Tuning a minibinder against the PrcB C-terminal region from Marininema

A methionine in one of the target's loops stands out at this site, with side chains from neighboring binder strands gathered around it. The target is the C-terminal region of PrcB from Marininema, and the binder is a 91-residue miniprotein. All structures and outcomes here are model predictions, with no experiment behind them.

Target sequence: MVSGSDRPSYRLISRGGEKQFHTSILEWVSSAKKERGVHVKEYEGFHYLLIAAGMKPNPGYRLVIEQVREDTVYIRELPPSEGMMTPQVVTYPYLLLRGKGSPPEVLDSITGKQITPSGPDP

Starting binder: SEDALDLLAENRISRLAIRAVRKALRLAKKLGKKKPKVVLYVDGLKVVLTAKNIDRYARRATKDGVAVSVNIPPPGGSDTITITATDADPQ

Computed backbone of the complex, before any changes:
Amino acid sequence: MVSGSDRPSYRLISRGGEKQFHTSILEWVSSAKKERGVHVKEYEGFHYLLIAAGMKPNPGYRLVIEQVREDTVYIRELPPSEGMMTPQVVTYPYLLLRGKGSPPEVLDSITGKQITPSGPDP
Amino acid sequence: SEDALDLLAENRISRLAIRAVRKALRLAKKLGKKKPKVVLYVDGLKVVLTAKNIDRYARRATKDGVAVSVNIPPPGGSDTITITATDADPQ
Repeated sequence: MVSGSDRPSYRLISRGGEKQFHTSILEWVSSAKKERGVHVKEYEGFHYLLIAAGMKPNPGYRLVIEQVREDTVYIRELPPSEGMMTPQVVTYPYLLLRGKGSPPEVLDSITGKQITPSGPDP
Repeated sequence: SEDALDLLAENRISRLAIRAVRKALRLAKKLGKKKPKVVLYVDGLKVVLTAKNIDRYARRATKDGVAVSVNIPPPGGSDTITITATDADPQ
């Protein structure tokens, strides 16, 4: 079956919406968000897709959904705006999607390339 | 369609983020901005808030903790304020 019809099989979940999920999902999010990349977990017939920017030195960094296509989510990571007043608090920006069927591909909207962990640079 | 994902239409913005937006709008007015607006980045989305629409969002706000970063342009600059609201890392 081809997933990714015009009606999306995946839904973006807000922080408030996450509270209603099973503890195993909440614990997975807390752990997986620390590693940059795309993470998938299956639970009770749903796929949970976590798009993680990795550790950031302040909350001015954000992930933004730029476009959603049938089988692809285009995102962009934005750094703090020049002159932005940011508290000195480490953050782990992420997006959480939930759905059924094959997870969409996640691409950087500028480069067109997959969001992957920082290179294996030792 | 423009909303292929069922996006933040059903999601709620943190009460703390709403509070930060209100404070920023008040400060911008104090700095002489005529029609200030806040571009709020939250949960992967960009939400434009002004004095006219903020109460609609406030009525549905959640009690989630967030860390916010704010950019208020100086007097004479843009009327657009930028706020990011990011999950505060729980202890």

Each mutant is made from the best design so far, the incumbent, and compared with it. Replacements are always in the binder.

The first mutant is Asn71Lys+Thr84Ile. Asn71, on the binder's third strand, hydrogen-bonds to the backbone of target Glu82 and rests against that methionine, Met84. Thr84, on the fourth strand, hydrogen-bonds to the backbone of target Pro59 and touches Arg62 and Met84. The pair ranks better and becomes the incumbent. Lys71 keeps the asparagine's contacts, while Ile84 gives up the hydrogen bond and lies against target Gly60, Arg62 and Met84. More hydrocarbon around the methionine may help, though neither replacement can be credited alone.

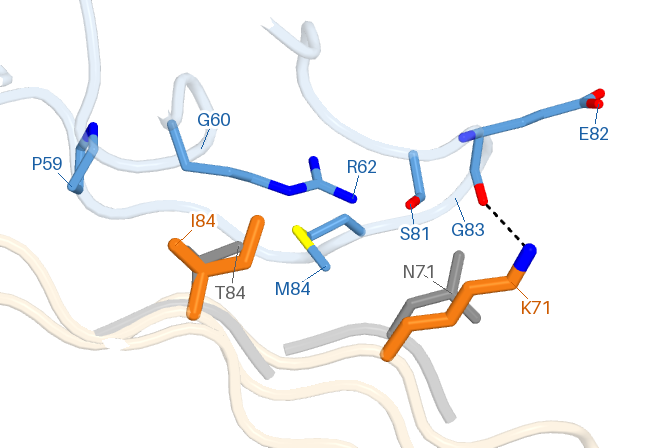
Asn71Lys+Thr84Ile near target Pro59, Arg62, Glu82 and Met84, with old side chains gray, new ones orange and target residues blue. Throughout, dashed lines are the polar contacts of just the one model drawn; the text counts only contacts that most of the models share.

In Tyr41Glu+Leu45Ile, the first-strand tyrosine starts out against target Arg62 and Val64, and the second-strand leucine against target Leu12. By the model, this mutant is less likely to bind. Glu41 forms a salt bridge with Arg62, but the Val64 contact goes, and Ile45 only grazes Leu12. The new charge pair probably fails to repay the lost nonpolar contact.

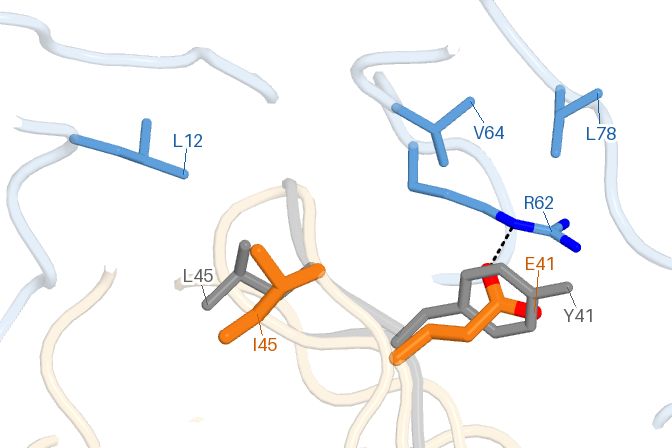
Tyr41Glu+Leu45Ile with target Leu12, Arg62, Val64 and Leu78.

Thr62Asn+Ser69Val changes a loop threonine that just brushes target Gly16 and a third-strand serine lying against target Met84 and Thr86. It ranks far worse, and the model cannot place the binder reliably. Valine's branch might crowd the target loop, but this pair cannot separate that from an effect of Asn62.

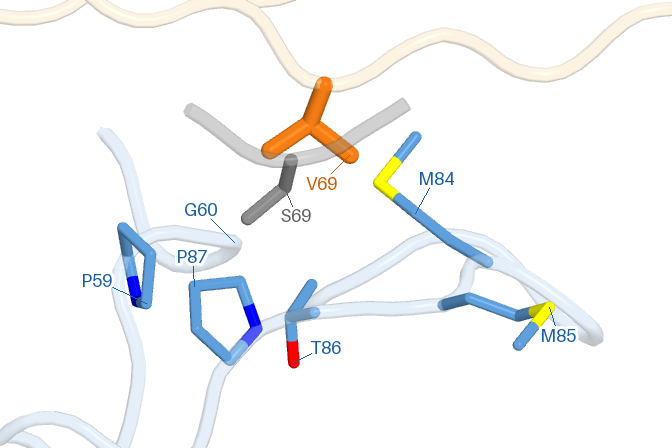
Ser69Val beside target Pro59, Gly60, Met84 and Thr86.

Asp64Ser replaces a loop residue that hydrogen-bonds to the backbone of target Gly16 and forms a salt bridge with Lys19. The ranking hardly moves, and the incumbent stays. Ser64 makes no lasting contact with the target, so those polar interactions seem to add little, perhaps because water competes for them.

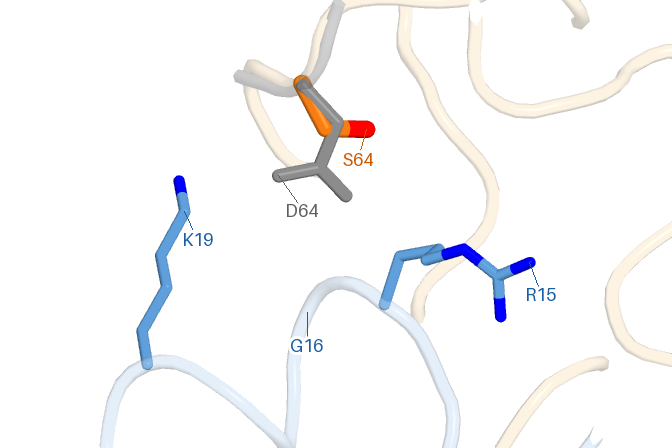
Asp64Ser near target Arg15, Gly16 and Lys19.

Asp87Pro acts on the fourth strand, where the aspartate forms a salt bridge with target Lys33. The mutant is far less likely to bind, by the model, and has no dependable docked position. Proline removes a charge and a backbone NH while restricting the chain, and this incumbent apparently cannot accommodate the change.

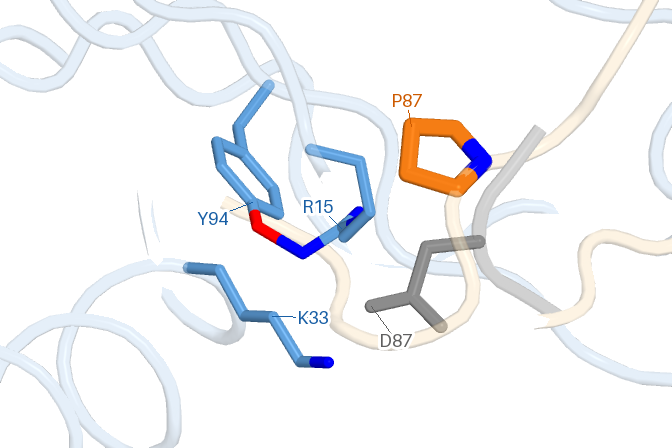
Asp87Pro laid onto the earlier design's pose, with target Arg15, Lys33 and Tyr94.

Val70Ala shortens a third-strand residue whose backbone hydrogen-bonds to that of target Met85. It ranks about level with the incumbent and is not kept. Ala70 preserves the bond, as expected for an interaction made by the main chain. Elsewhere, binder Asp43 loses a hydrogen bond to the backbone of target Arg15, at no evident cost.

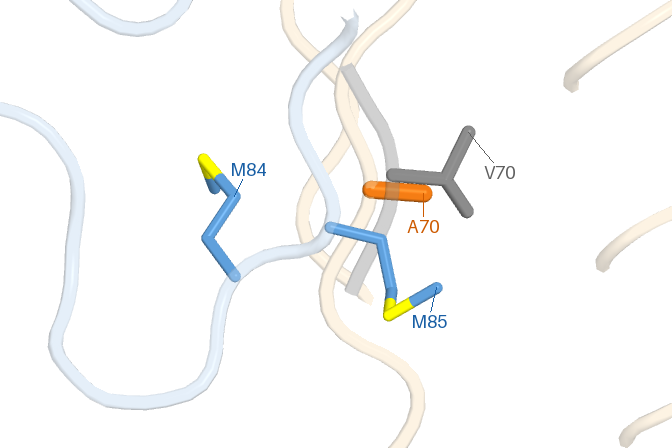
Val70Ala next to target Met84 and Met85.

Leu8Glu+Ser69Val combines a change at a loop leucine that has no regular target contact with one at the serine beside target Met84 and Thr86. The result ranks far worse, with the binder's placement uncertain. Two poor mutants now share Val69, which casts suspicion on it without clearing Glu8.

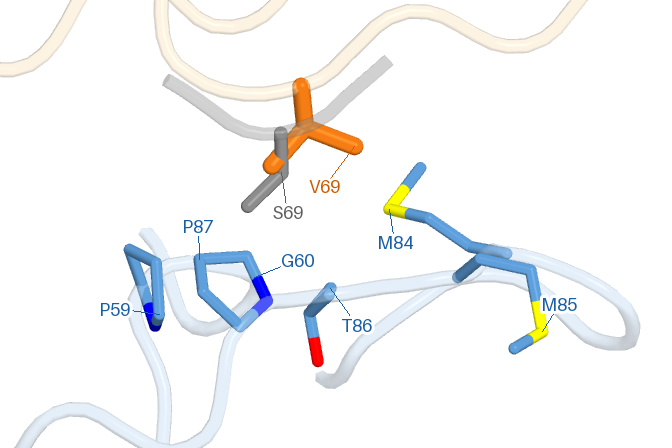
Ser69Val with target Pro59 and the loop from Met84 to Pro87.

Gly44Val adds a side chain in the loop between the first two strands, where the glycine makes a backbone hydrogen bond with target Ile65. Predicted binding becomes far less likely, and no trustworthy complex emerges. Glycine allows close approach and backbone angles that valine tolerates poorly, and either could matter here.

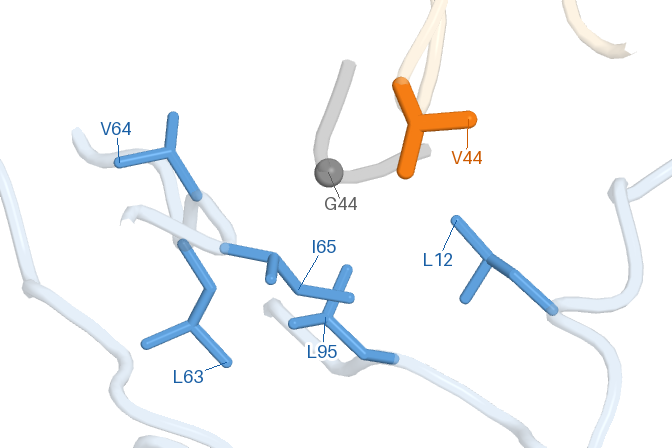
Gly44Val near target Leu12, Leu63, Val64 and Ile65.

Ser69Ile+Ile84Val enlarges the residue touching target Met84 and Thr86 and trims the one touching target Gly60, Arg62 and Met84. This mutant ranks far worse, leaving the model unsure where the binder sits. Isoleucine, like valine, branches right next to the backbone, so crowding at binder position 69 is plausible, although Val84 may contribute.

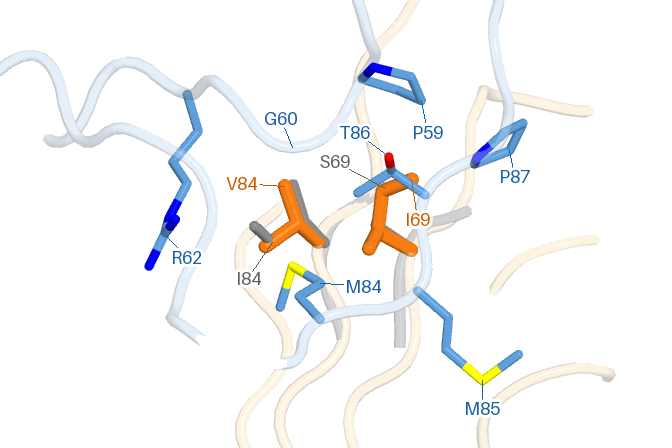
Ser69Ile+Ile84Val laid onto the earlier design's pose, with target Gly60, Arg62, Met84 and Thr86.

Thr86Ser removes a methyl group from a fourth-strand residue that leans on target Pro59. It ranks better and takes over as the incumbent. Ser86 has only a faint contact with Pro59. Binder Lys71 now also lies against target Glu82, and binder Leu5 leaves target Val68. The smaller residue may let the strands settle differently, but the contacts do not clearly explain the gain.

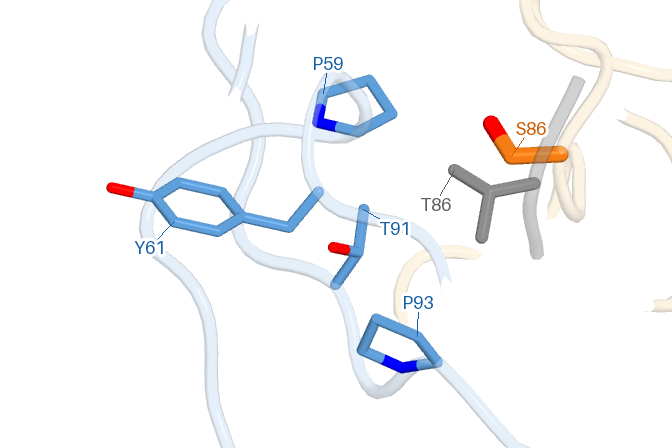
Thr86Ser among target Pro59, Tyr61, Thr91 and Pro93.

Gly44Val+Pro90Trp alters the glycine bonded to the backbone of target Ile65, along with a loop proline near the binder's end that touches target Val89. The model finds it far less likely to bind and offers no reliable arrangement. Val44 was enough to do this earlier, so we learn little about the tryptophan.

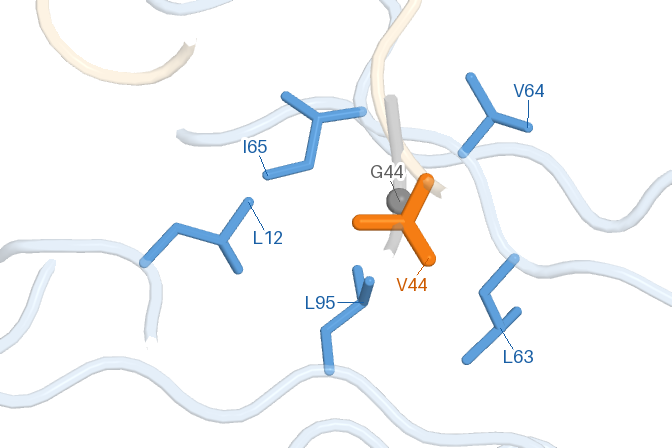
Gly44Val with target Leu63, Val64, Ile65 and Leu95.

Lys71Ser shortens the residue that hydrogen-bonds to the backbone of target Glu82 and lies along Glu82 and Met84. It ranks far worse. Ser71 keeps only the Met84 contact, and the binder shifts, with its Asp89 gaining a salt bridge to target Lys33. Both asparagine and lysine reach the Glu82 backbone, so serine is probably too short to hold this end of the interface.

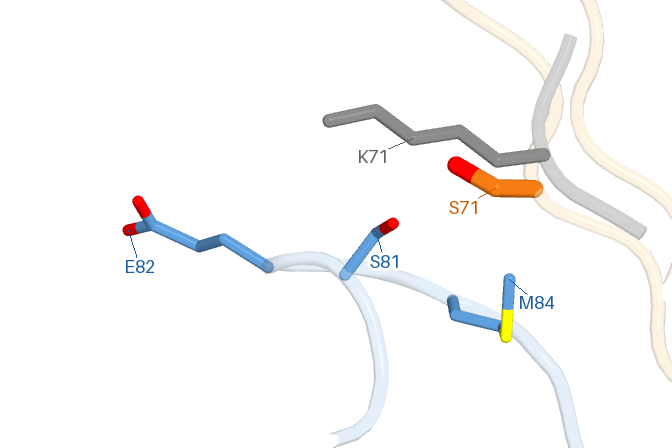
Lys71Ser beside target Ser81, Glu82 and Met84.

Ser69Val on its own changes just the serine against target Met84 and Thr86. Again the ranking is far worse, and the docking is unresolved. Valine is therefore sufficient for the damage, which supports the idea that there is little room here for a branched side chain.

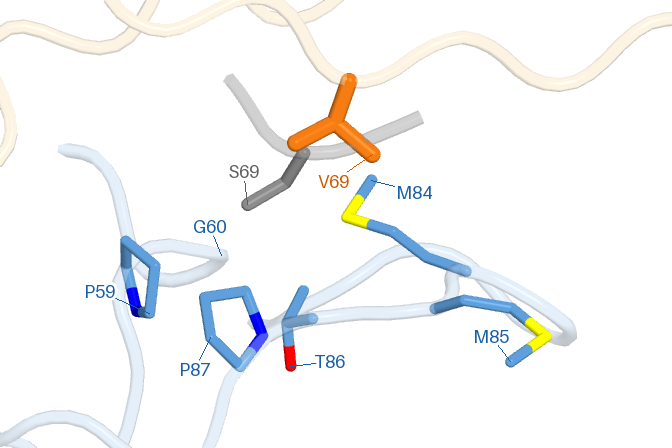
Ser69Val facing target Pro59, Met84, Met85 and Thr86.

Ser69Ala+Asp87Pro changes that same serine and the fourth-strand aspartate, which in the current incumbent touches target Arg15 and forms a salt bridge with it. The combination ranks better and is the new incumbent. The binder shifts, and Ala69 nestles against target Pro59, Met84 and Thr86. Pro87 lies against target Arg15, Tyr92 and Tyr94, and makes a backbone hydrogen bond with Tyr92.

Other contacts rearrange too. Binder Gly65 gains a hydrogen bond to target Arg15, binder Ala67 meets target Val89, and binder Ser86 meets target Thr91. Meanwhile binder Tyr41 leaves target Leu78, binder Asp43 loses a salt bridge with Arg15, and binder Gly44 loses its bond to target Ile65. Asp87Pro fared very badly before, so its effect depends on context. Ala69, the Ser86 acquired since, or both may allow a position in which the proline ring can meet the tyrosines.

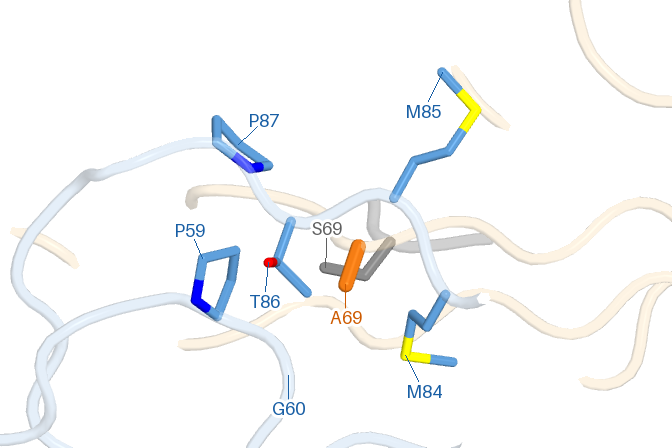
Ser69Ala with target Pro59, Gly60, Met84 and Thr86.

Val70Ile enlarges the residue whose backbone pairs with target Met85. This one is less likely to bind, by the model. The backbone bond survives, but the recently gained contacts of binder Gly65 and Ala67 disappear, as does the hydrogen bond from binder Pro87 to target Tyr92. Since alanine was tolerated earlier, the extra bulk may be nudging the strands out of place.

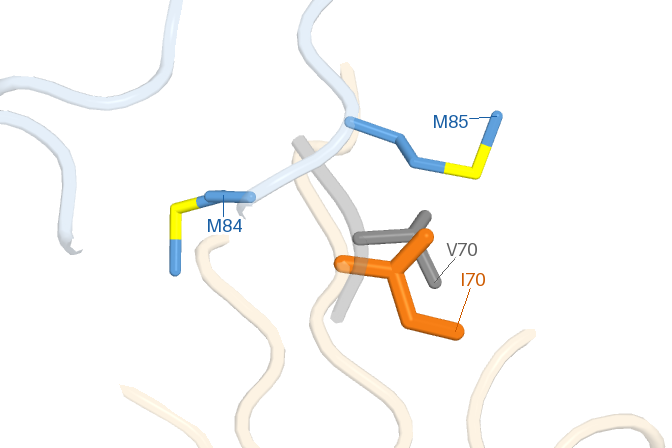
Val70Ile alongside target Met84 and Met85.

Asp89Glu lengthens a loop residue that forms a salt bridge with target Lys33. The mutant ranks worse. Glu89 makes the same salt bridge, so the contacts leave the drop unexplained, though a longer, more flexible side chain could cost more to hold still.

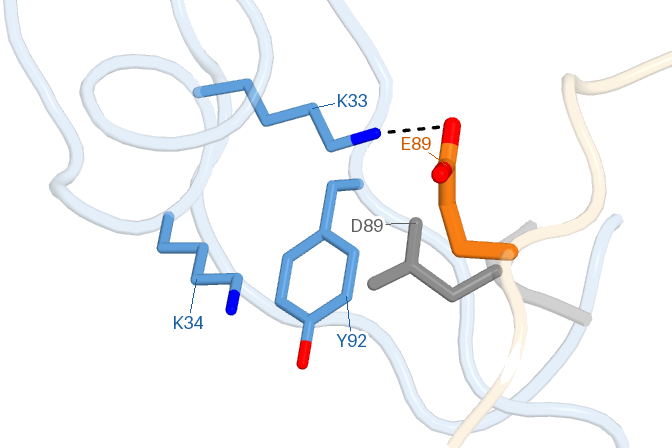
Asp89Glu near target Lys33, Lys34 and Tyr92.

Ile84Val+Pro87Asp trims the isoleucine on target Gly60, Arg62 and Met84, and restores aspartate where proline meets target Arg15, Tyr92 and Tyr94. It ranks worse than the incumbent. Val84 keeps the same neighbors. Asp87 pairs with target Lys33 and touches Tyr94, but lacks the Tyr92 backbone bond. Binder Gly44 regains its bond to target Ile65 and binder Asp89 touches Tyr92, while binder Asp43 and Gly65 lose contacts with Arg15. Losing the proline's fit is a likely cause, though the valine may share the blame.

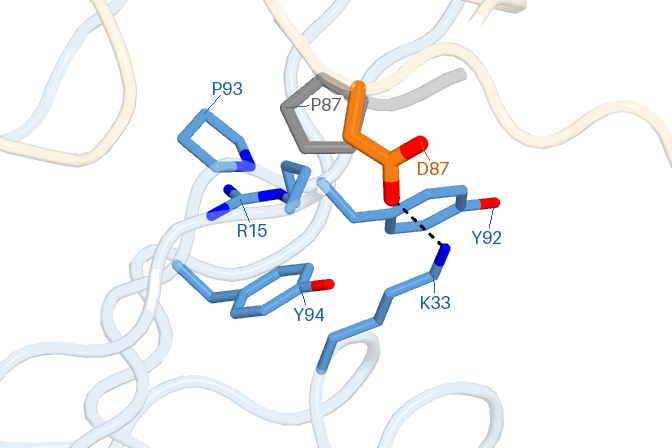
Pro87Asp with target Arg15, Lys33, Tyr92 and Tyr94.

Val42Glu puts a charge on the first strand, at a residue with no persistent target contact. The model rates it more likely to bind, and it becomes the incumbent. Glu42 forms a salt bridge with target Arg15, which loses its hydrogen bond to the backbone of binder Gly65. The arginine probably benefits from a charged partner supplied by a position that had no contact to give up.

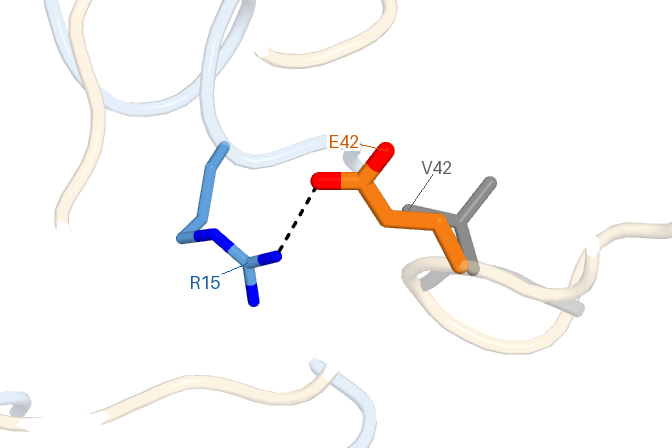
Val42Glu and target Arg15.

That mutant is the best overall, carrying Val42Glu+Ser69Ala+Asn71Lys+Thr84Ile+Thr86Ser+Asp87Pro. It ranks far better than the start, and the model is confident about its interface.

Final binder: SEDALDLLAENRISRLAIRAVRKALRLAKKLGKKKPKVVLYEDGLKVVLTAKNIDRYARRATKDGVAVAVKIPPPGGSDTITIIASPADPQ

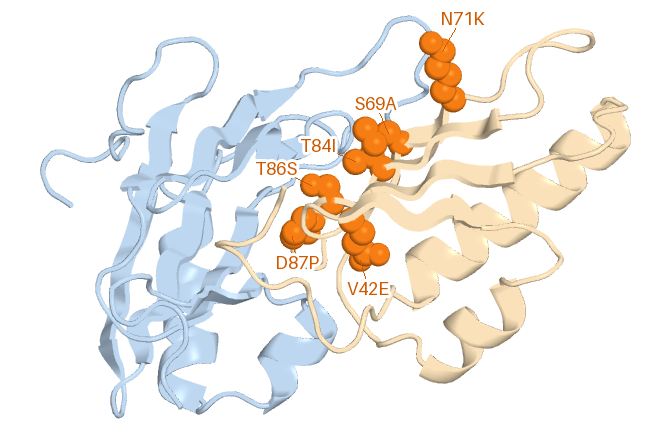
The whole final complex, with the target pale blue, the binder pale orange and side chains that differ from the start as orange spheres.

The predictions favor a close fit of the binder's third and fourth strands against target Met84 and Pro59. That means a small residue at binder position 69, a side chain at 71 long enough to reach the Glu82 backbone, and serine over threonine at 86. Nonpolar isoleucine suits position 84, though it was introduced together with Lys71. Binder position 70 pairs with target Met85 through its backbone and appears to need nothing larger than valine. Proline at binder position 87 suits target Tyr92 and Tyr94, but has been favored only alongside Ala69 and Ser86.

Around that core, the model prefers acidic binder residues facing the target's positive charges: Glu42 for Arg15, and aspartate at 89 for Lys33 and Lys34. Salt bridges are no guarantee, however, since binder Asp64 looked dispensable and Glu41 with Ile45 lost out to the original tyrosine and leucine. Above all, the predictions argue against branched side chains at binder position 69, valine in place of Gly44, and cutting Lys71 back to serine.